# Substitutions in a minibinder against an Alistipes YhcH/YjgK/YiaL family protein

The starting design is an 80-residue minibinder that sits against a YhcH/YjgK/YiaL family protein from Alistipes, mainly through its second helix, the following loop and its third strand. All structures and binding outcomes here are computed, and none is measured experimentally.

Target sequence: MILDTVSRLSRYAALNPLFLRAAEYLRRSDLNLMADGRYEISGEDAFLTLTRSSLRLSTEASLEAHRLYADIQIVLSGEEGYGWRSVASCTAPRGTYCAERDILFYDDRPDTFLTLRPGGMAVFFPSDAHAPLIGSGEVRKCIVKVRC

Starting design: MSLREKLEEKIRGLSEETRKRILRMYNDLGFDYDPPGFDYDVEVVVKKRYVQVTIIQRSRGEERGSQRFNVMKDEEDLNQ

Co-folded model of the target and the binder:
């Protein structure tokens, strides 16, 4: 997991060159003026979504993990809490991996919590189970997906 | 009826391309559509240039939260 500011995303290009492509796209874009929806950065290798969501209690948020993509989570308005747990320490998967959605949920509970504010960024790799949308009120956020 | 099936029913009148865009967004958002103790519903509002989709989480009949996204309509739907 990476916890940093959006302005620092390009520093991680050695981990995945698509982080540089994502950082360039984000610098050229005013996400606050863009309509909600899905936007391609580099075909299926990198894309982003802009959404609005109501937040929920930590007990209402399931841990999820991805296999094909890393998540770059970016808060645009509001505050978002996340639960985290290493996938290696998860023992209670719920069902089987869904390839169509690139997702597996876990009934394990987070052992770490973090908060993002506007300008904050969290990167979740396939090894990072995360429970998003924790808090009260609403959040507008950007999720960048980059192929691992 | 699954949430996926509810969504497909509500977008049936839209073009194939607009439906594909909606379902792609639905898949990419990674929502936990099947947690124990919750029911999900979906509202679809067709606007002039886009389709707005709201996924509503309910527990014991009460709304607990929602997640919303928009999808640009295909040319076929814009001409109607």

The binder's second helix lies across the target strands bearing R38, F47, T49 and T51 and reaches the target loop at E100 and R101. The following binder loop meets target S62, R94 and F105, while the third strand pairs with the target backbone at R52 and S54. Every substitution is in the binder and is made on the running best, initially the starting design.

1. Q67I and N70A alter the third strand, where Q67 rests on target S53 and L133 and N70 grazes target D36 and G37. The variant's predicted affinity is far lower than that of the running best. It has no reliably modelled position on the target, so contacts cannot explain the loss.

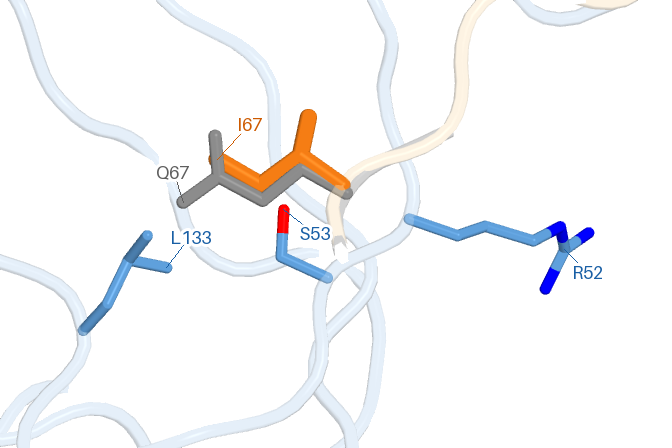
Q67I overlaid on the earlier design's pose near target R52, S53 and L133, with the old side chain gray, the new one orange and target residues blue. The close-ups each come from a single predicted structure, whose polar contacts are dashed; some don't hold up in repeat predictions, and the text doesn't count them.

2. R24K changes a second-helix arginine that forms a salt bridge with target E44 and lies against the likewise positive target R38. With R24K in place, the binder is predicted to roughly match the running best, and the substitution is not kept. Lysine preserves the charge and both contacts, which probably explains the similarity. Binder S66 also adds a hydrogen bond to target S54.

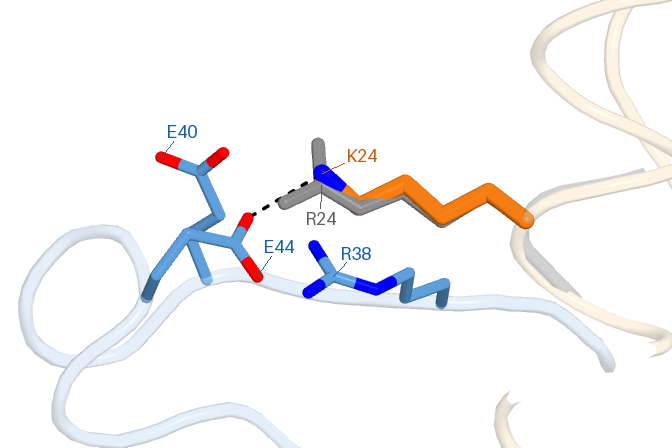
R24K with target R38, E40 and E44.

3. D28M replaces a second-helix aspartate that forms a salt bridge with target R38 and touches F47, while F31M changes a loop residue whose backbone bonds to target R101. Once both are introduced, the predicted interaction weakens. The binding mode is uncertain. Removing the negative charge beside R38 may contribute, but the two effects cannot be separated.

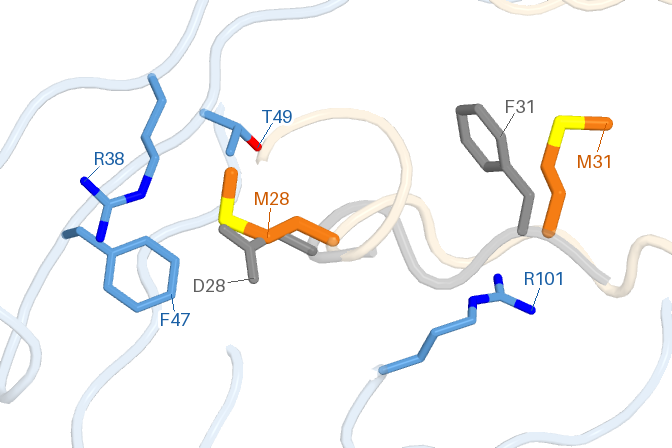
D28M and F31M with target R38, F47, T49 and R101.

4. G30W enlarges a loop glycine that skirts target E64, R101, I103 and F105, and Q67N shortens the side chain resting on target S53 and L133. The binder is modified through this pair, and its predicted affinity falls. No dependable pose emerges. Tryptophan may crowd the loop, or asparagine may fall short of the surface that glutamine reaches.

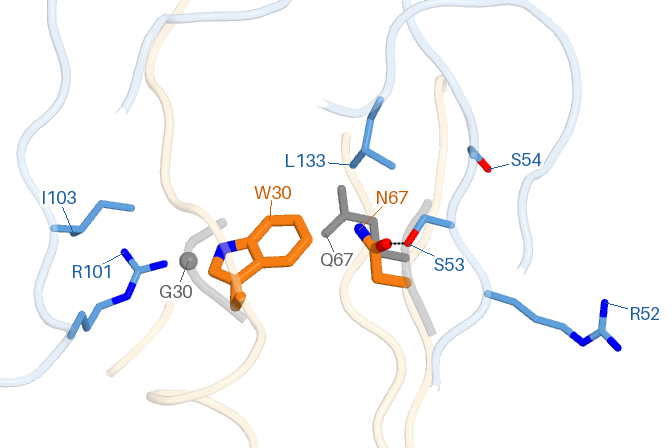
G30W and Q67N with target S53, R101, I103 and L133.

5. D28T removes the aspartate contacting target R38 and F47, and P36Y replaces a loop proline in faint contact with target R94. This variant has lower computed affinity than the running best. Its contacts are unresolved, though threonine lacks the charge and tends to suit helices poorly, and losing proline could loosen the loop.

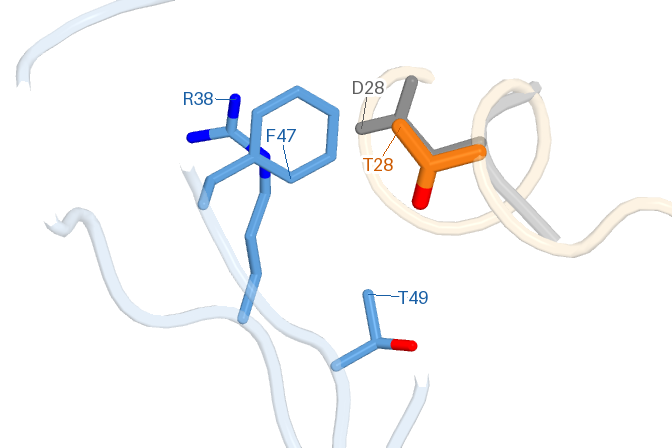
D28T with target R38, F47 and T49.

6. M25I changes a second-helix methionine lying against target G37, R38 and T49. With M25I in place, the binder is predicted to outperform the running best by a wide margin, and it becomes the new running best. Isoleucine keeps G37 and R38 but gives up T49. Elsewhere, binder Q57 gains hydrogen bonds to target R56 and the E60 backbone, binder S66 gains one to target S54, and binder Q67 leaves target S53. The shorter, stiffer hydrophobic side chain may let the whole binder settle more favorably.

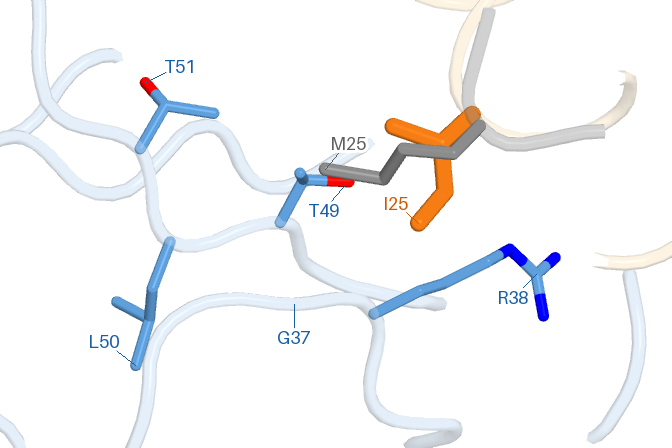
M25I with target G37, R38, T49, L50 and T51.

7. R24K and D28P alter the second helix, where R24 lies against target R38 and D28 contacts target R38 and F47. Once they are introduced, the modelled interaction weakens sharply. The binder cannot be placed with confidence. Proline lacks a backbone amide hydrogen and may distort this helix, although its effect is not isolated.

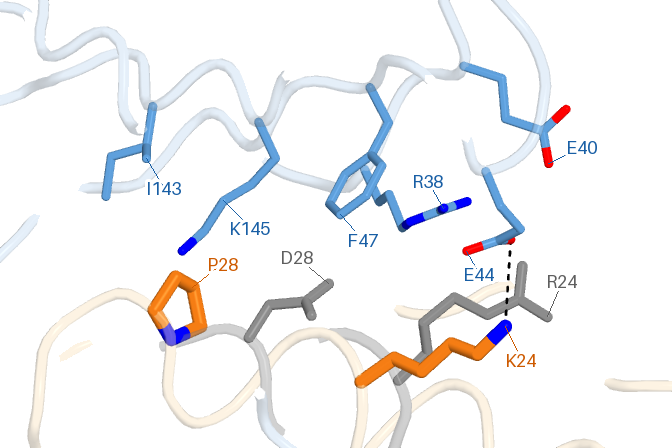
R24K and D28P with target R38, E44, F47 and K145.

8. D28N neutralizes the aspartate paired with target R38, and R64K changes a third-strand arginine that forms a salt bridge with target E60. With the binder modified in this way, predicted affinity falls steeply. N28 still touches target F47 but loses its salt bridge, whereas K64 keeps its contacts with E60. The missing negative charge is a plausible cause, though lysine may also be an imperfect replacement for arginine.

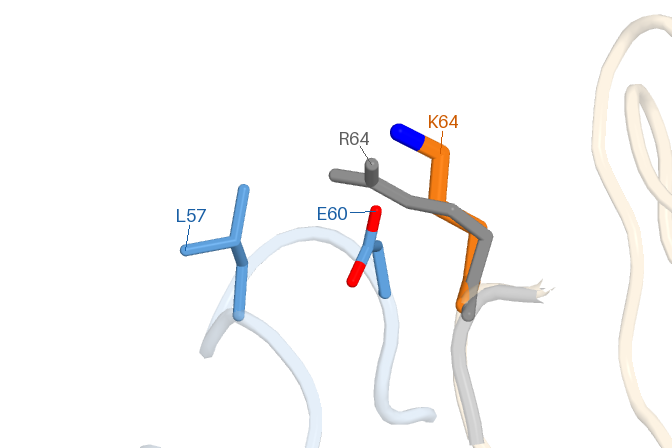
R64K with target L57 and E60.

9. R24A trims the arginine beside target R38, and Q67M replaces the glutamine resting on target L133. The variant's expected affinity is far lower than that of the running best. Its placement is too uncertain to show whether the shorter helix side chain or the loss of glutamine's polar amide matters more.

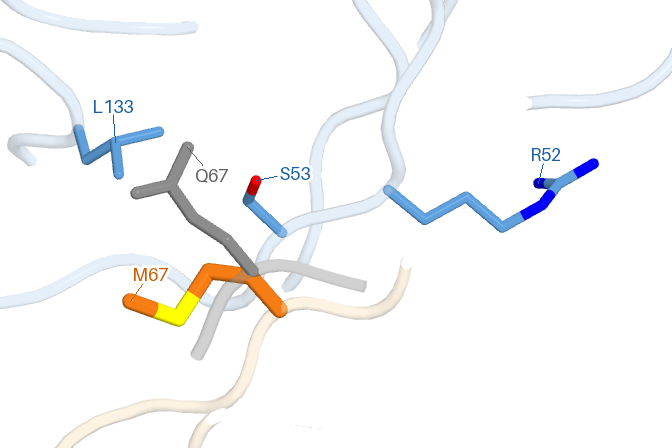
Q67M overlaid on the earlier design's pose near target R52, S53 and L133.

10. R24K is made alone on the I25 background, where R24 touches target R38 but has no salt bridge to E44. With lysine in place, the binder is predicted to underperform the running best. K24 stays against R38 and gains a salt bridge to target E44, so the contacts do not explain the decline. Comparison with design 2 suggests that the effect depends on the surrounding sequence.

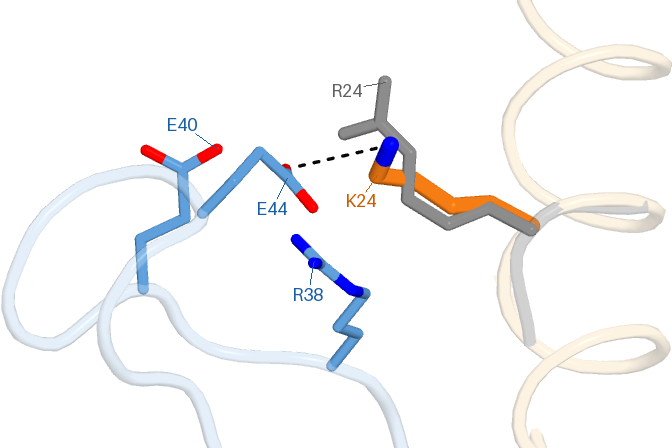
R24K beside target R38, E40 and E44.

11. R24K, next to target R38, is combined with G30L at the glycine that lightly meets target E64, R101, I103 and F105. Once both are introduced, the computed interaction weakens greatly. There is no trustworthy pose, but the loss exceeds that from R24K alone. Leucine may need more room, or a different backbone shape, than this loop position allows.

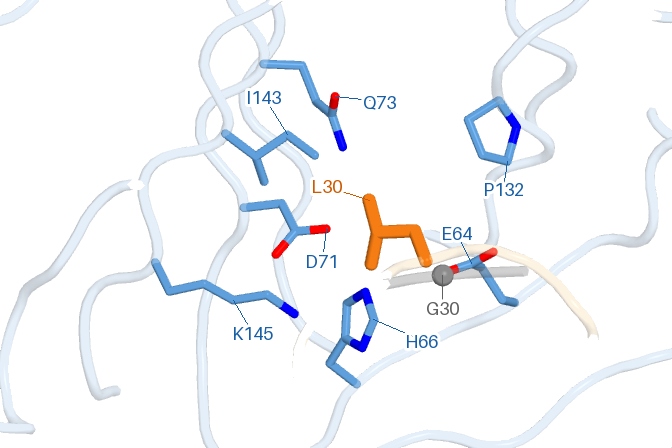
G30L with target E64, H66, I143 and K145.

12. R24K, again beside target R38, is paired with P35A at a loop proline that just reaches target R94. The binder is modified at both sites, and its predicted affinity rises greatly, making this the running best. K24 forms a salt bridge with target E44, while A35 only brushes target S62 and R94. Binder N27 gains a backbone hydrogen bond to target R101, and binder D28 loses its salt bridge to target R38. Only P35A distinguishes this design from design 10, so it accounts for the gain on the K24 background, perhaps by letting the loop relax.

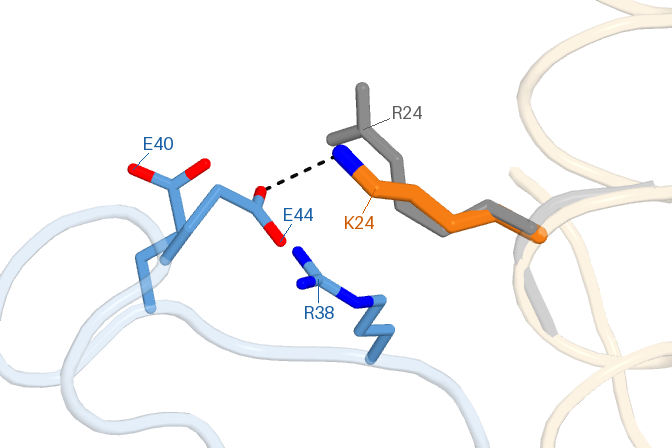
R24K near target R38, E40 and E44.

13. Y33S shrinks a loop tyrosine lying against target R101, and I55L changes a second-strand residue with no persistent target contact. The variant has higher predicted affinity than the running best, and both substitutions are carried forward. S33 scarcely reaches R101, and L55 remains off the interface. Binder Y26 now lies against R101 and makes a backbone hydrogen bond to it, while binder N27 and L29 lose theirs. Binder D28 regains its salt bridge to target R38, and binder I25 leaves target G37. Removing the tyrosine ring may free R101 to meet Y26, but neither substitution is tested alone.

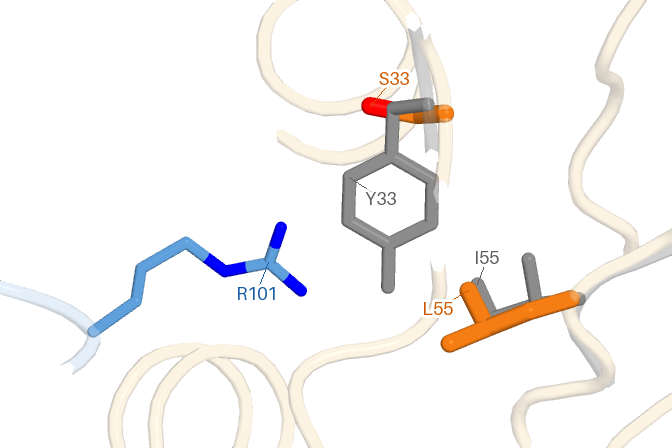
Y33S and I55L with target R101.

14. G30Y puts an aromatic side chain on the glycine bordering target E64, R101, I103 and F105. With G30Y in place, the binder is predicted to fall far short of the running best. Tyrosine makes contact with R101 and F105, but binder Y26 loses its hold on R101, and binder F31 loses its backbone bond to that residue. The ring seems to displace more useful interactions, consistent with the losses in designs carrying tryptophan or leucine here.

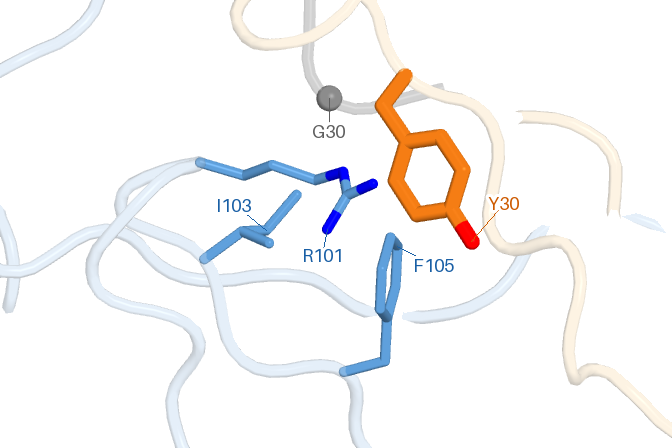
G30Y with target R101, I103 and F105.

15. R4G removes a first-helix arginine that forms a salt bridge with target E100, and R68E reverses the charge of a third-strand residue with backbone bonds to target T51 and R52. Once they are introduced, the predicted interaction stays about as strong, and the running best is unchanged. G4 makes no lasting contact, while E68 keeps the backbone bonds despite lying near the negative target D36. Binder S66 gains a backbone bond to target S53, and binder Q67 leaves target L133. Both arginine side chains may be dispensable, unless opposing effects cancel.

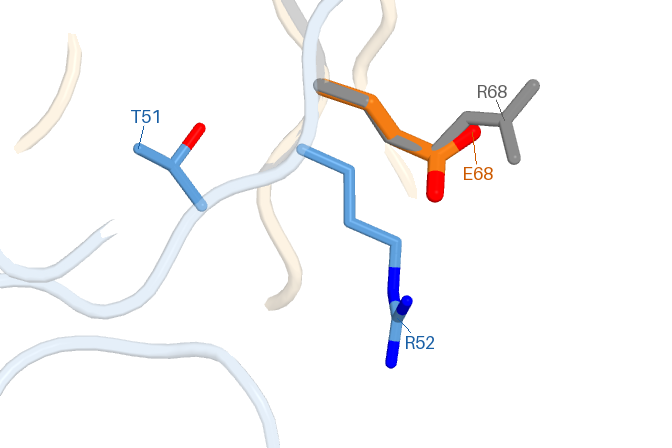
R68E with target T51 and R52.

16. F31D and F38H replace two loop phenylalanines: F31 touches target L133 and bonds through its backbone to target R101, and F38 rests on target E60. Modified through this pair, the binder loses predicted affinity. D31 keeps the backbone bond but not the L133 contact, and H38 still meets E60. Binder L29 also leaves target T49, and binder R68 loses its bond to target T51. Reduced hydrophobic packing is a possible cause, with either substitution contributing.

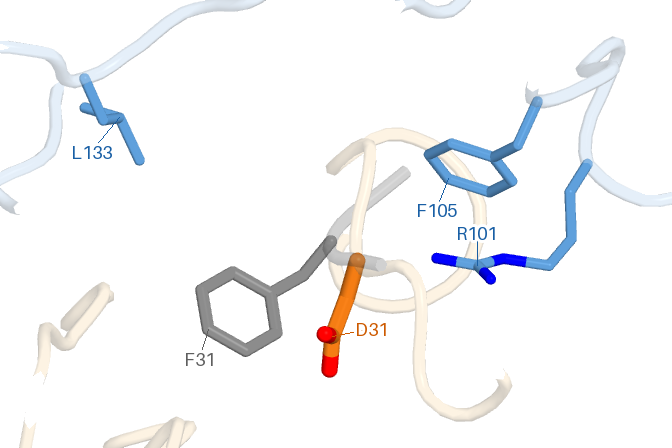
F31D with target R101, F105 and L133.

17. N27H changes a second-helix asparagine that hydrogen-bonds to target E100 and lies against E100 and R101, while F38V removes the ring resting on target E60. The variant's computed affinity is far lower than that of the running best. H27 keeps the same contacts, but V38 no longer holds E60, and binder Y26 disengages from target R101. Valine may be too short, and histidine may disturb the fit around R101.

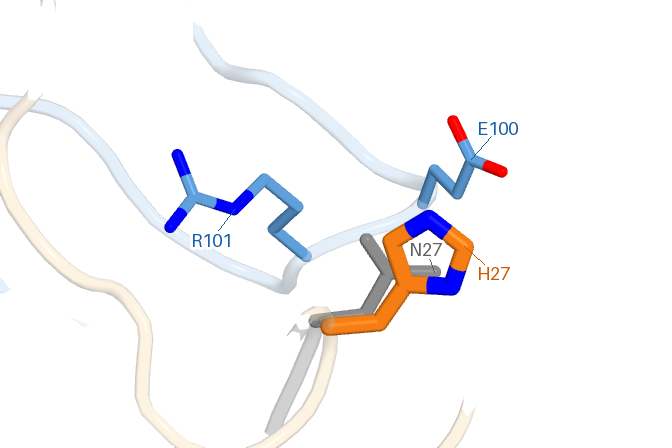
N27H with target E100 and R101.

18. Q67H and R68D change neighbors in the third strand, where Q67 touches target L133 and R68 makes backbone bonds to target T51 and R52. With both in place, the binder is expected to bind far more weakly than the running best. No reliable arrangement is predicted. Because the design with glutamate at 68 holds up, negative charge alone is an unlikely explanation; aspartate's poor fit to strands or the loss of Q67 may matter more.

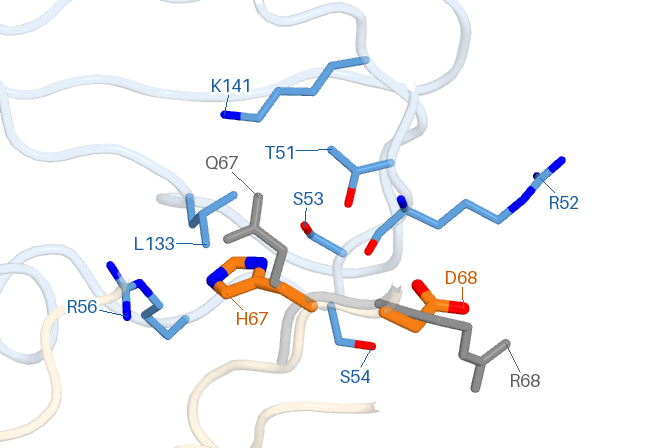
Q67H and R68D overlaid on the earlier design's pose near target T51, R52, S53 and L133.

19. R4K changes the arginine paired with target E100, and Q57K replaces a second-strand glutamine that hydrogen-bonds to target R56 and the E60 backbone. With the binder modified at these sites, predicted affinity falls. K4 retains the salt bridge. K57 keeps the E60 bond but trades the R56 bond for a close approach of positive charges, and binder R64 loses its packing against E60. Repulsion at R56 is a likely contributor, although Q57K is not isolated.

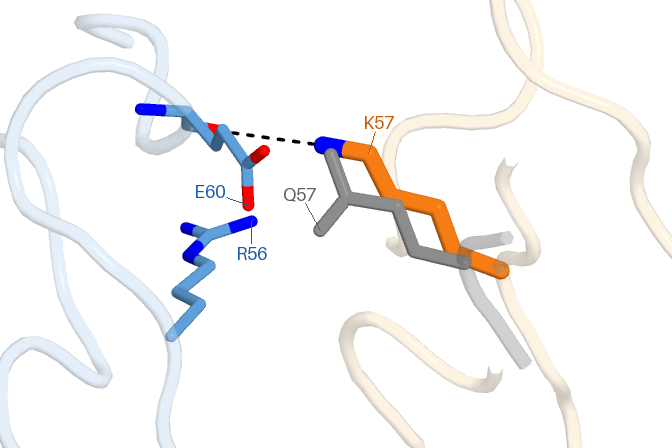
Q57K with target R56 and E60.

The best design overall is design 13, which carries R24K, M25I, Y33S, P35A and I55L. It is predicted to bind far better than the starting design, and its interface is modelled with confidence.

Final design: MSLREKLEEKIRGLSEETRKRILKIYNDLGFDSDAPGFDYDVEVVVKKRYVQVTLIQRSRGEERGSQRFNVMKDEEDLNQ

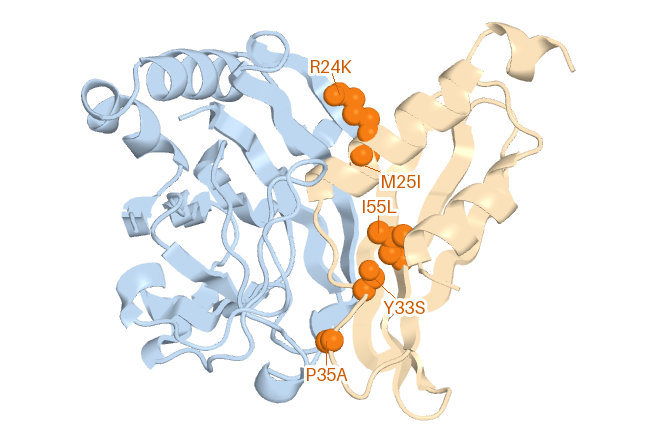
The whole final complex, with the target pale blue, the binder pale orange and side chains that differ from the start shown as orange spheres.

Against this target, the predictions favor a second helix with a compact hydrophobic isoleucine at binder position 25, against target R38, followed by a loop with glycine at 30 and alanine in place of proline at 35. These preferences have the most direct support. Around them, the favored interface sets binder Y26 and N27 against the target's E100 and R101 loop, binder L29 on target T49, and the acidic binder D32 opposite target R94. Positive side chains at binder positions 24 and 64 meet target E44 and E60, respectively.

Paired substitutions give more tentative support for aspartate at binder position 28, phenylalanines at 31 and 38 against target L133 and E60, serine at 33 together with leucine at 55, and neutral, polar glutamines at 57 and 67. Binder positions 66 and 68 pair with the target backbone, and at 68 a fit to strand geometry appears to matter more than charge. The predictions disfavor bulk at 30 and, less certainly, proline or loss of charge at 28, replacement of Q67, and a positive side chain facing target R56.